A phenylalanine stands out among the mostly polar side chains of this largely helical site. It belongs to the target, an archaeal ArnR1-like winged helix-turn-helix domain-containing protein, and the binder facing it is a 126-residue nanobody. All structures and binding effects here are computed, and would need experiments to confirm them.

Target sequence: MDWNLISLITSSKIRFKVLTRLNKSKFTPTELSKELEIHISAISRTLSELTEKELINCLTDKRTKFKYYGISEKGKEILKKINEETKVNSD

Starting nanobody: EVQLLESGGGLVQAGDSLRLSCAASGRTFSNHLTGWFRQAPGKEREFVAAINPVLERIYYADSVKGRFTISRDNAKNTVYLQMNSLKPEDTAIYYCAAMPPGKVFGVRKPSAYDYWGQGTQVTVSS

Computed backbone of the complex, before any changes:
């Protein structure tokens, strides 16, 4: 169990929102900025941080040169653990 | 360097309402799980309510569910506890407390909270 990664996510609303949204679908930075109503510069920094920690995968459409992102298996496991640790009934 | 200051306590009659405020000074607590505990004379501190603004989760003790509402005003860096339908058994010193950023364990345990206010007295007469 990687408590440092859990704390990384639970200490930042932006990181939590981005990771949670990418758990549902793949998005470009512009789509995430629009969907979450968060400035693109903050989205871009957050995507870099999450990619570095291998919580998301950076994918590139070679024809359009757009980068898009999706959650990794490690990212899914971290979100699952966060939900387990924050359940009201087991505090 | 960060301090929590409770306000809004007082003497009221059963059935009345009060709103407690917990203001943070120094730095913003916008990413900290923040909660309320209470302590009646001769008893241990007990959990009342908490809010995690990052995960957008709210917790209540069973004894106050439906009567108390916790909320947060990010612009004022303040957490509120709206207490309705007060009972004499709600009489206690109410403490505001906060966890370090990222901590999510032990919401109902006083030992999980690092920052504490000095408390505000709530007295509910029958």
């Amino acid at each position: 169990m990687d408590w440092n990664l859990i704390s990384l996510i639970t200490s930042s609303k932006i990181r939590f929102k981005v990771l949670t949204r990418l758990n549902k679908s793949k998005f470009t930075p512009t789509e995430l900025s629009k969907e979450l109503e968060i400035h693109i510069s903050a989205i871009s920094r957050t995507l870099s941080e999450l990619t570095e920690k291998e919580l998301i995968n950076c994918l590139t459409d070679k024809r359009t040169k757009f980068k898009y992102y999706g959650i990794s298996e490690k990212g899914k496991e971290i979100l699952k653990k966060i939900n387990e640790e924050t359940k009201v009934n087991s505090d | 360097e960060v301090q929590l200051l409770e306000s809004g306590g007082g003497l009221v009659q059963a059935g009345d309402s009060l709103r407690l405020s917990c203001a943070a000074s120094g730095r913003t607590f916008s990413n900290h799980l923040t909660g309320w505990f209470r302590q009646a004379p001769g008893k241990e501190r007990e959990f009342v309510a908490a809010i995690n603004p990052v995960l957008e989760r709210i917790y209540y003790a069973d004894s106050v569910k439906g009567r108390f509402t916790i909320s947060r005003d990010n612009a004022k860096n303040t957490v509120y506890l709206q207490m309705n339908s007060l009972k004499p058994e709600d009489t206690a010193i109410y403490y505001c407390a906060a966890m370090p950023p990222g901590k999510v364990f032990g919401v109902r345990k006083p030992s999980a909270y690092d920052y504490w206010g000095q408390g505000t007295q709530v007295t509910v007469s029958s």

Numbering is sequential along each chain and follows no antibody scheme. At the outset, the binder's CDR2 loop sets Leu55 against target Phe16, Ile82 and Thr86, while its Glu56 forms a salt bridge with target Lys13. CDR1 reaches target Ser11, and CDR3 meets target Trp3, Thr10, Glu85, Thr86 and Asp91. This design is the first running best.

## Mutant 1: V54F

V54F may make the binder far less potent than the running best, by prediction. Val54, in CDR2, rests against target Thr10 and Ser12, and with phenylalanine there is no reliable model of the complex. The ring probably needs more room than this spot offers. Valine stays.

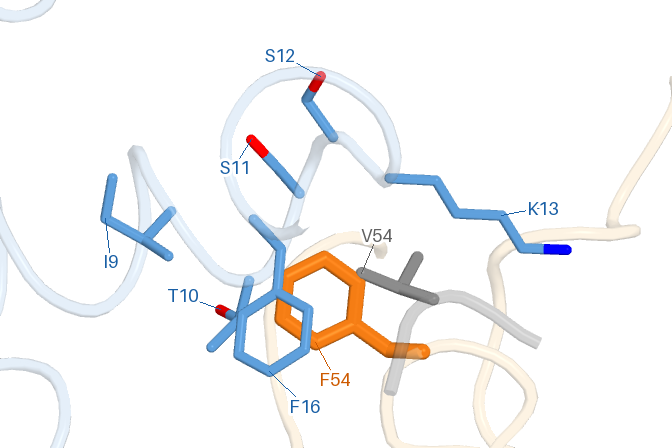
V54F near target Thr10, Ser12 and Phe16, with the old side chain gray, the new one orange and target residues blue. Throughout, dashed lines are the polar contacts of just the one model drawn; a bond that most other predictions lack is treated as absent in the text.

## Mutant 2: F105Y

The binder takes F105Y, and the computed result is essentially no net effect on binding. In CDR3, Phe105 lies against target Trp3 and Glu85; tyrosine adds a hydroxyl and keeps only Glu85. Elsewhere, gains and losses seem to cancel: binder Val54 reaches target Phe16, for example, while binder Tyr59 loses its hydrogen bond to target Thr86. The swap is not kept.

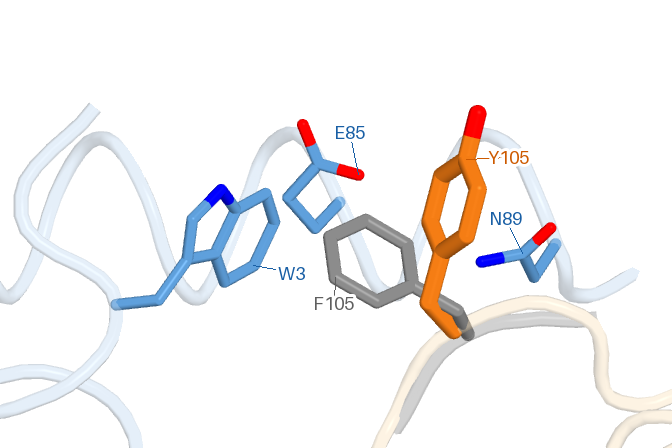
F105Y beside target Trp3, Glu85 and Asn89.

## Mutant 3: Y59T, F105Y, V107N

Together, Y59T, F105Y and V107N seem to hurt predicted binding. Binder Tyr59 normally hydrogen-bonds to the backbone of target Thr86 and leans on target Val88, whereas binder Val107 has no steady partner. The mutant cannot be placed with confidence. Threonine's short reach is a plausible cause, since F105Y alone is neutral, but V107N may contribute. All are dropped.

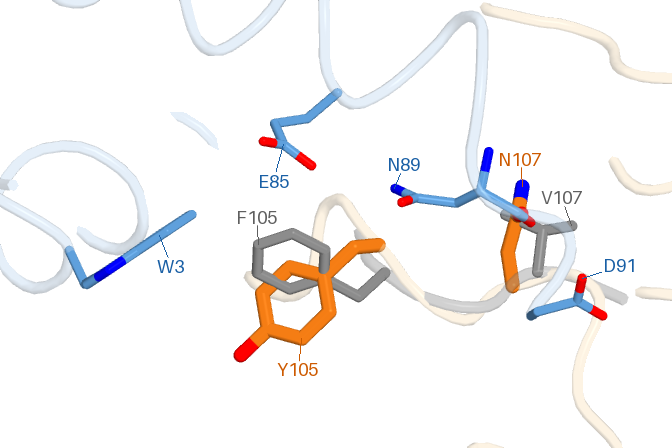
F105Y and V107N with target Trp3, Glu85, Asn89 and Asp91.

## Mutant 4: R57Q, G102A, F105L

With R57Q, G102A and F105L, predicted affinity falls below the running best. Binder Arg57 hydrogen-bonds to target Asn83 and Thr86, and the backbone of binder Gly102 to target Thr10. The swaps remove a charge, add a methyl to the glycine and take away the ring at 105. No dependable arrangement emerges, and their effects cannot be separated. None is kept.

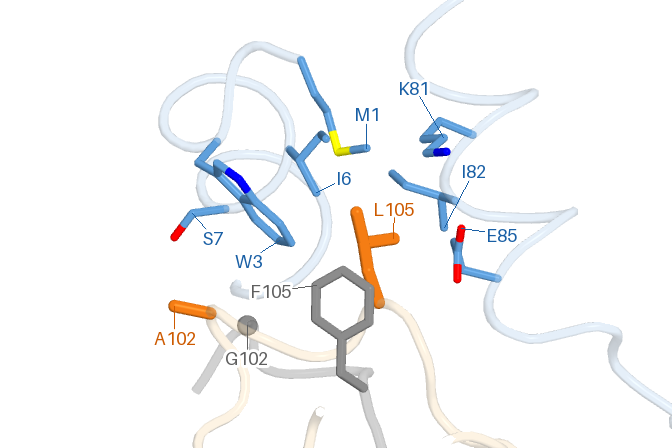
F105L and G102A among target Trp3, Ile6, Ser7, Ile82 and Glu85.

## Mutant 5: Y59F

Y59F is modelled as an affinity-reducing swap. It removes only the hydroxyl of binder Tyr59, yet the binding geometry becomes uncertain. This suggests that the hydrogen bond to the backbone of target Thr86 matters, and that a ring against target Val88 is insufficient. Tyrosine stays.

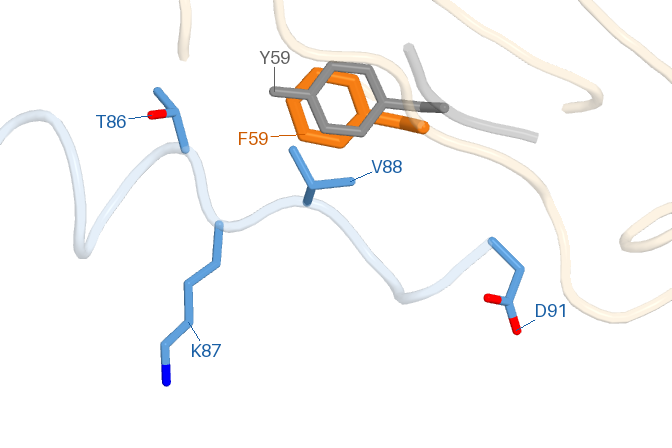
Y59F near target Thr86, Lys87, Val88 and Asp91.

## Mutant 6: Y59L

The affinity prediction for Y59L is a decline from the running best. Leucine remains hydrophobic but cannot hydrogen-bond through its side chain to target Thr86, and no convincing complex results. As with phenylalanine, the missing hydroxyl is a likely reason. The swap is discarded.

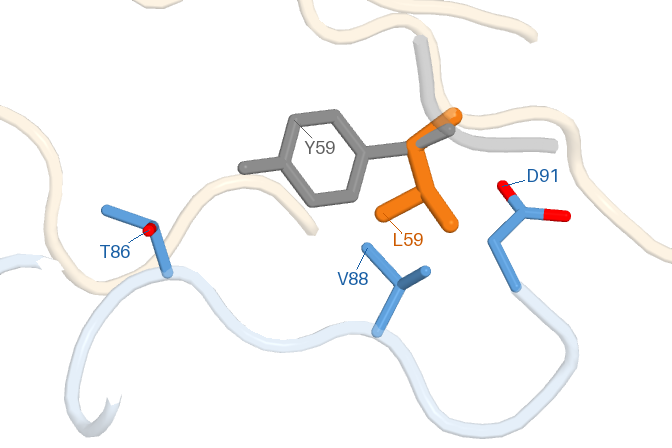
Y59L near target Thr86, Val88 and Asp91.

## Mutant 7: V54Q

V54Q is expected to leave the binder far less potent than the running best. A longer, polar side chain replaces the valine against target Thr10 and Ser12, and the binder's placement becomes unreliable. Taken with V54F, this points to a tight space suited to a small nonpolar residue. Val54 remains.

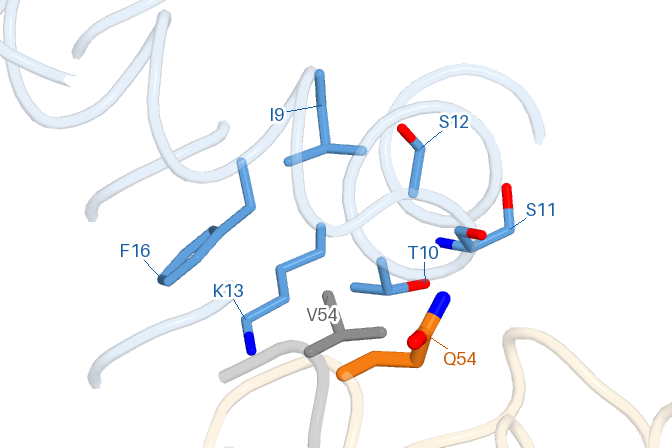
V54Q beside target Thr10, Ser12 and Phe16.

## Mutant 8: P100E

The binder takes P100E, and what follows is enhanced predicted binding. Neither residue at this CDR3 position steadily touches the target. Elsewhere, binder Arg57 meets target Ser90, binder Ile58 makes a backbone-to-backbone hydrogen bond with target Asp91, and binder Tyr59 shifts from target Val88 to Asn89. Removing proline's constraint may let the loops settle differently. This mutant becomes the running best.

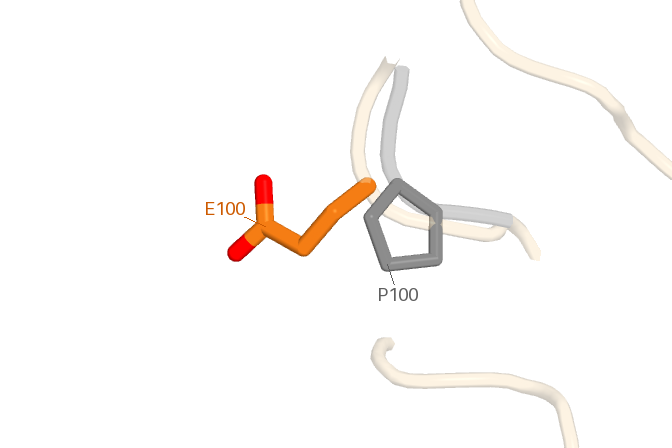
P100E, with no target residue close enough to draw.

## Mutant 9: T28D, P101S, V104I

The combination of T28D, P101S and V104I seems to help predicted binding. Binder Val104 lies against target Thr10 and Thr86; the larger isoleucine keeps Thr10 and gains a backbone hydrogen bond to target Asn89, which binder Val107 now touches too. Binder position 28 still lacks a steady partner, and 101 still only grazes target Ser7 and Ser11.

Some contacts lapse, including those just gained by binder Arg57 and Ile58. No single swap can be credited from this mutant, and all three join Glu100 in the running best.

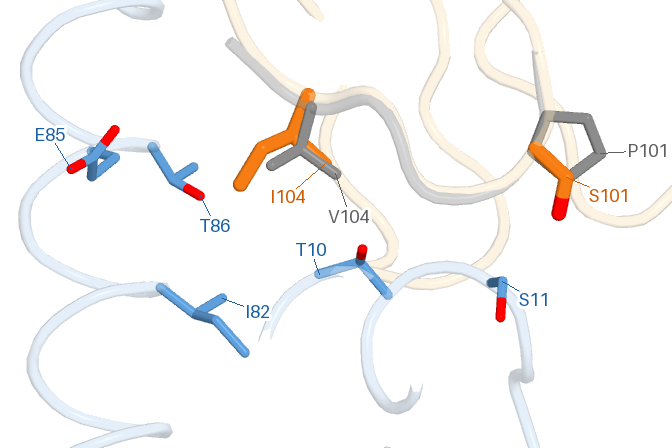
V104I and P101S with target Thr10, Ser11, Ile82, Glu85 and Thr86.

## Mutant 10: S101F

For S101F, computed affinity falls steeply relative to the running best. Binder Ser101 only brushes target Ser7 and Ser11, but phenylalanine leaves no trustworthy complex. Light contact need not mean spare room, and the ring may crowd the target helix or its own loop. Serine stays.

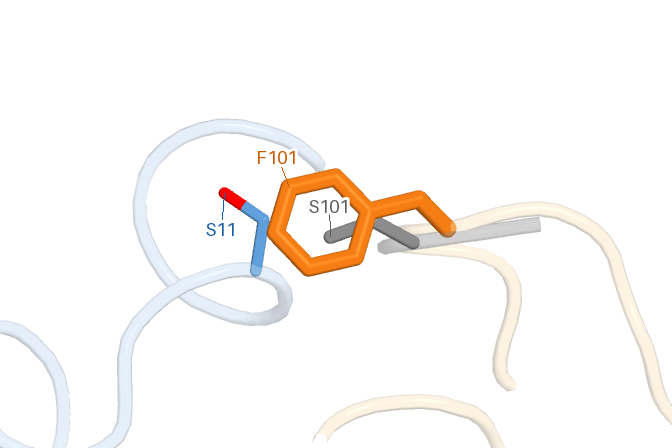
S101F next to target Ser11.

## Mutant 11: G102N

G102N is predicted to be a strongly affinity-reducing swap. Binder Gly102 comes close enough to target Thr10 for a backbone hydrogen bond, while the asparagine mutant has no well-defined position on the target. The loop probably needs glycine's small size or unusual backbone angles, and glycine is retained.

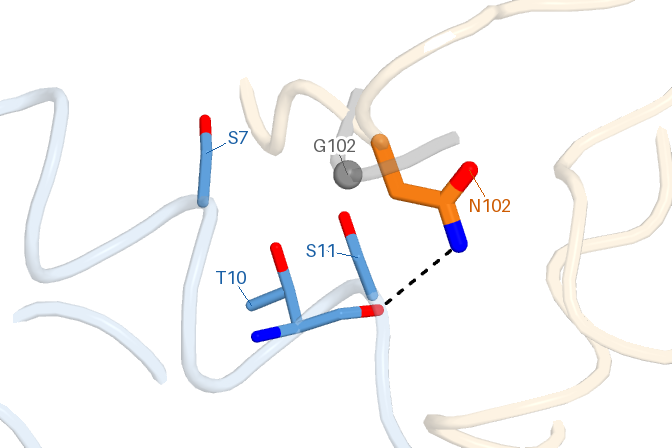
G102N beside target Ser7, Thr10 and Ser11.

## Mutant 12: S101P

The affinity estimate for the reversion S101P is a decline from the running best. Proline presses on target Ser11, which serine only skims. Binder Val107 loses target Asn89, although binder Leu55 regains target Thr86 and binder Tyr60 bonds to target Asp91. This isolates a benefit of Ser101, perhaps a less constrained CDR3 backbone, so serine remains.

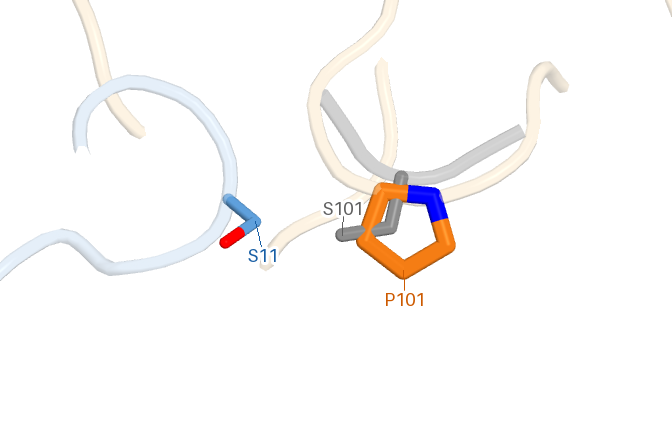
S101P next to target Ser11.

## Mutant 13: I58F

I58F may, as modelled, make the binder more potent than the running best. Neither side chain at this CDR2 position holds a steady target contact. Binder Asn31 gains packing against target Ser11 and binder Tyr59 loses target Asn89, which does not clearly explain the result.

Phe58 is carried forward. In this new running best, target Glu85 is surrounded by binder Leu55, Arg57, Tyr59, Ile104 and Phe105.

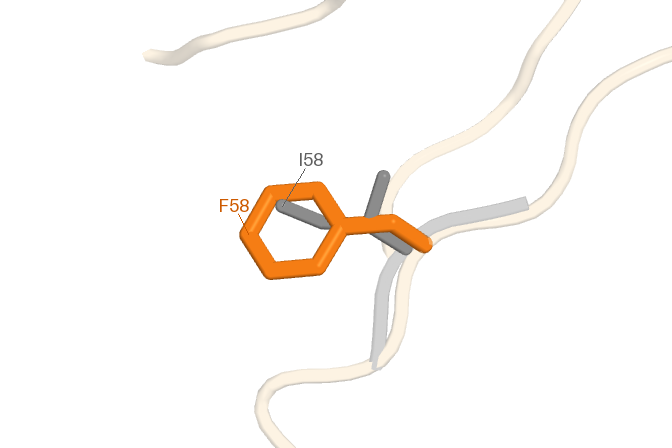
I58F, with no target residue near enough to be shown.

## Mutant 14: D28T, S101P, I104V

Reverting through D28T, S101P and I104V seems to hurt predicted binding badly. Binder Ile104 here reaches target Thr10, Ile82 and Glu85 and bonds through its backbone to Asn89; valine touches only Thr10 and Thr86. Binder Arg57 also trades its salt bridge with target Glu85 for hydrogen bonds to Thr86. Contacts at binder positions 28 and 101 are unchanged. The smaller valine plausibly adds to the cost of proline, but is not tested alone. The running best stands.

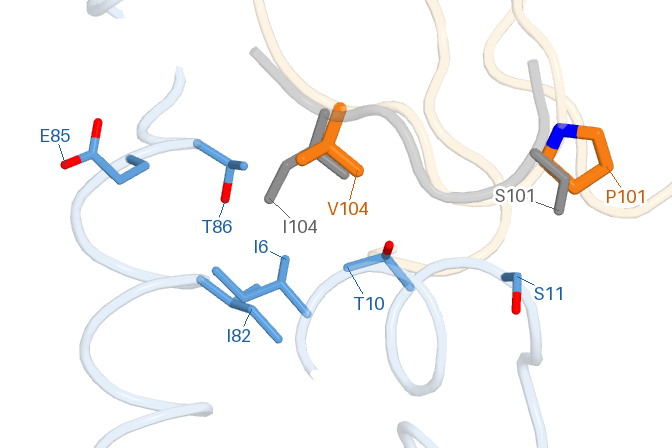
I104V and S101P with target Thr10, Ser11, Ile82, Glu85 and Thr86.

## Mutant 15: F105T

With F105T, modelled affinity drops below the running best. Binder Phe105 now spans target Glu85 and Val88, and threonine reaches only Glu85. The salt bridge from binder Arg57 disappears as well, suggesting that the broad ring helps organize this patch. Phenylalanine stays.

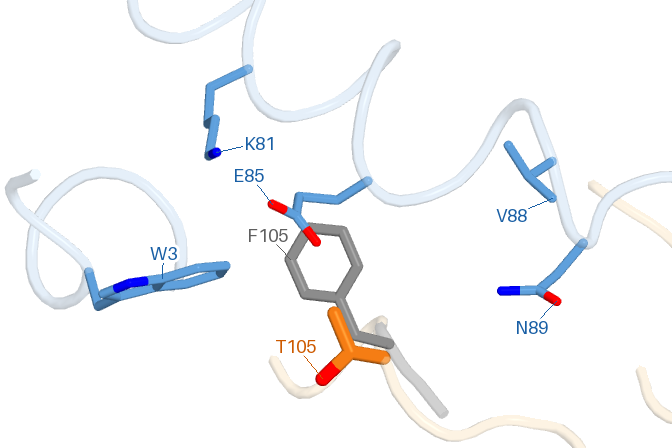
F105T among target Trp3, Lys81, Glu85, Val88 and Asn89.

## Mutant 16: N31Q, L55I, R108Q

N31Q, L55I and R108Q together sharply reduce computed affinity. The longer amide at binder position 31 bonds to the target backbone at Lys13 instead of Ser11. Binder Ile55 keeps target Phe16 and Ile82 but exchanges Glu85 for Thr86. Binder Gln108 hardly reaches target Asn89, whereas arginine bonds to that backbone and lies against Asp91. Binder Arg57 also loses its salt bridge. The cost may be shared, and none of the swaps is kept.

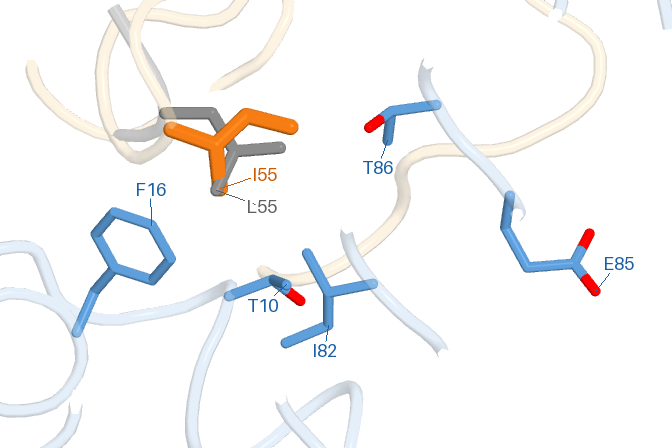
L55I with target Thr10, Phe16, Ile82, Glu85 and Thr86.

## Mutant 17: L55H, Y59R, S101D

The affinity prediction for L55H, Y59R and S101D is a large decline from the running best. Without a credible model of the mutant, only the old contacts offer clues. Histidine would bring polarity to target Phe16 and Ile82, arginine replaces a tyrosine bonded to target Glu85, and aspartate puts a second negative charge beside binder Glu100. Any could be responsible, and all are dropped.

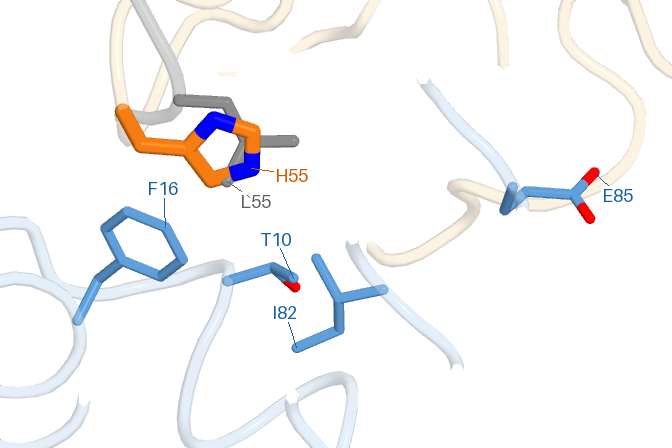
L55H facing target Thr10, Phe16, Ile82 and Glu85.

## Mutant 18: R57K

R57K is expected to render the binder much less potent than the running best. Binder Arg57 hydrogen-bonds to target Asn83, lies along Glu85 and Thr86, and forms a salt bridge with Glu85. Lysine keeps only the Thr86 contact. Binder Leu55 and Tyr59 also leave target Glu85, with the tyrosine moving to target Asn89 and Ser90. Charge alone seems insufficient without arginine's reach and branched hydrogen-bonding head. Arg57 stays.

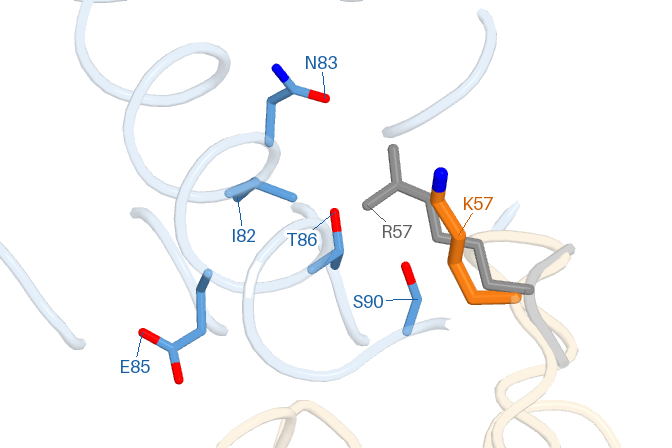
R57K near target Asn83, Glu85, Thr86 and Ser90.

## Mutant 19: L55I, S101D, I104A

The binder takes L55I, S101D and I104A, and predicted binding is severely impaired. Binder Leu55 and Ile104 both cover target Ile82 and Glu85, so reshaping one and truncating the other could leave a gap. The new charge at 101 may also count. The complex is too uncertain to tell, and the swaps are discarded.

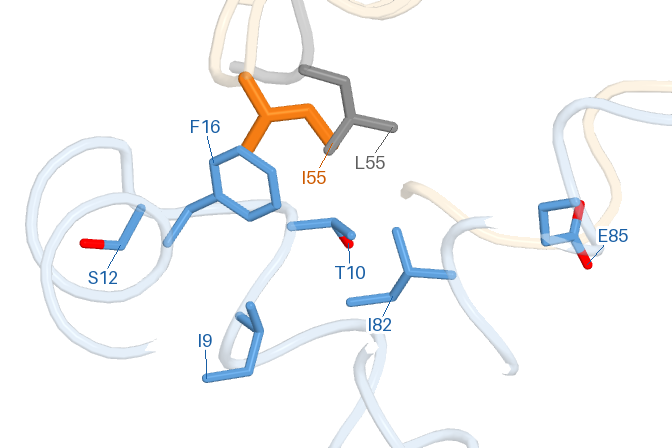
L55I among target Ile9, Thr10, Phe16, Ile82 and Glu85.

## The overall best

Mutant 13 is the overall best, carrying T28D, I58F, P100E, P101S and V104I. It is predicted to bind far better than the starting nanobody, with a confidently modelled interface.

Final sequence: EVQLLESGGGLVQAGDSLRLSCAASGRDFSNHLTGWFRQAPGKEREFVAAINPVLERFYYADSVKGRFTISRDNAKNTVYLQMNSLKPEDTAIYYCAAMESGKIFGVRKPSAYDYWGQGTQVTVSS

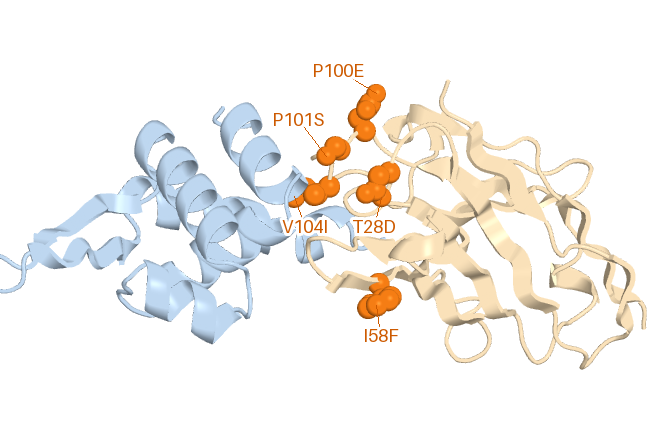
The whole final complex, with the target pale blue, the binder pale orange and side chains that differ from the start as orange spheres.

## What this target wants

In CDR2, the predictions favor a compact Val54 against target Thr10, Ser12 and Phe16, and a hydrophobic Leu55 over target Phe16 and Ile82. Target Glu85 is best served by arginine at binder position 57 and a hydroxyl-bearing tyrosine at 59. Binder Glu56 pairs with target Lys13, though no swap tests it.

In CDR3, they favor a small, neutral serine at 101, glycine at 102 beside target Thr10, isoleucine at 104 reaching target Ile82, and an aromatic ring at 105. Binder residues 104 and 106 to 108 hydrogen-bond with target Asn89, while Asn31 in CDR1 holds target Ser11. Binder Glu100 and Phe58 improve predicted binding without steady target contacts, so positions next to the interface deserve attention too.

The predictions argue against larger side chains at binder positions 54 and 102, phenylalanine or proline at 101, and threonine at 105. They also disfavor seemingly conservative swaps that remove a specific polar group, such as lysine at 57 or phenylalanine at 59.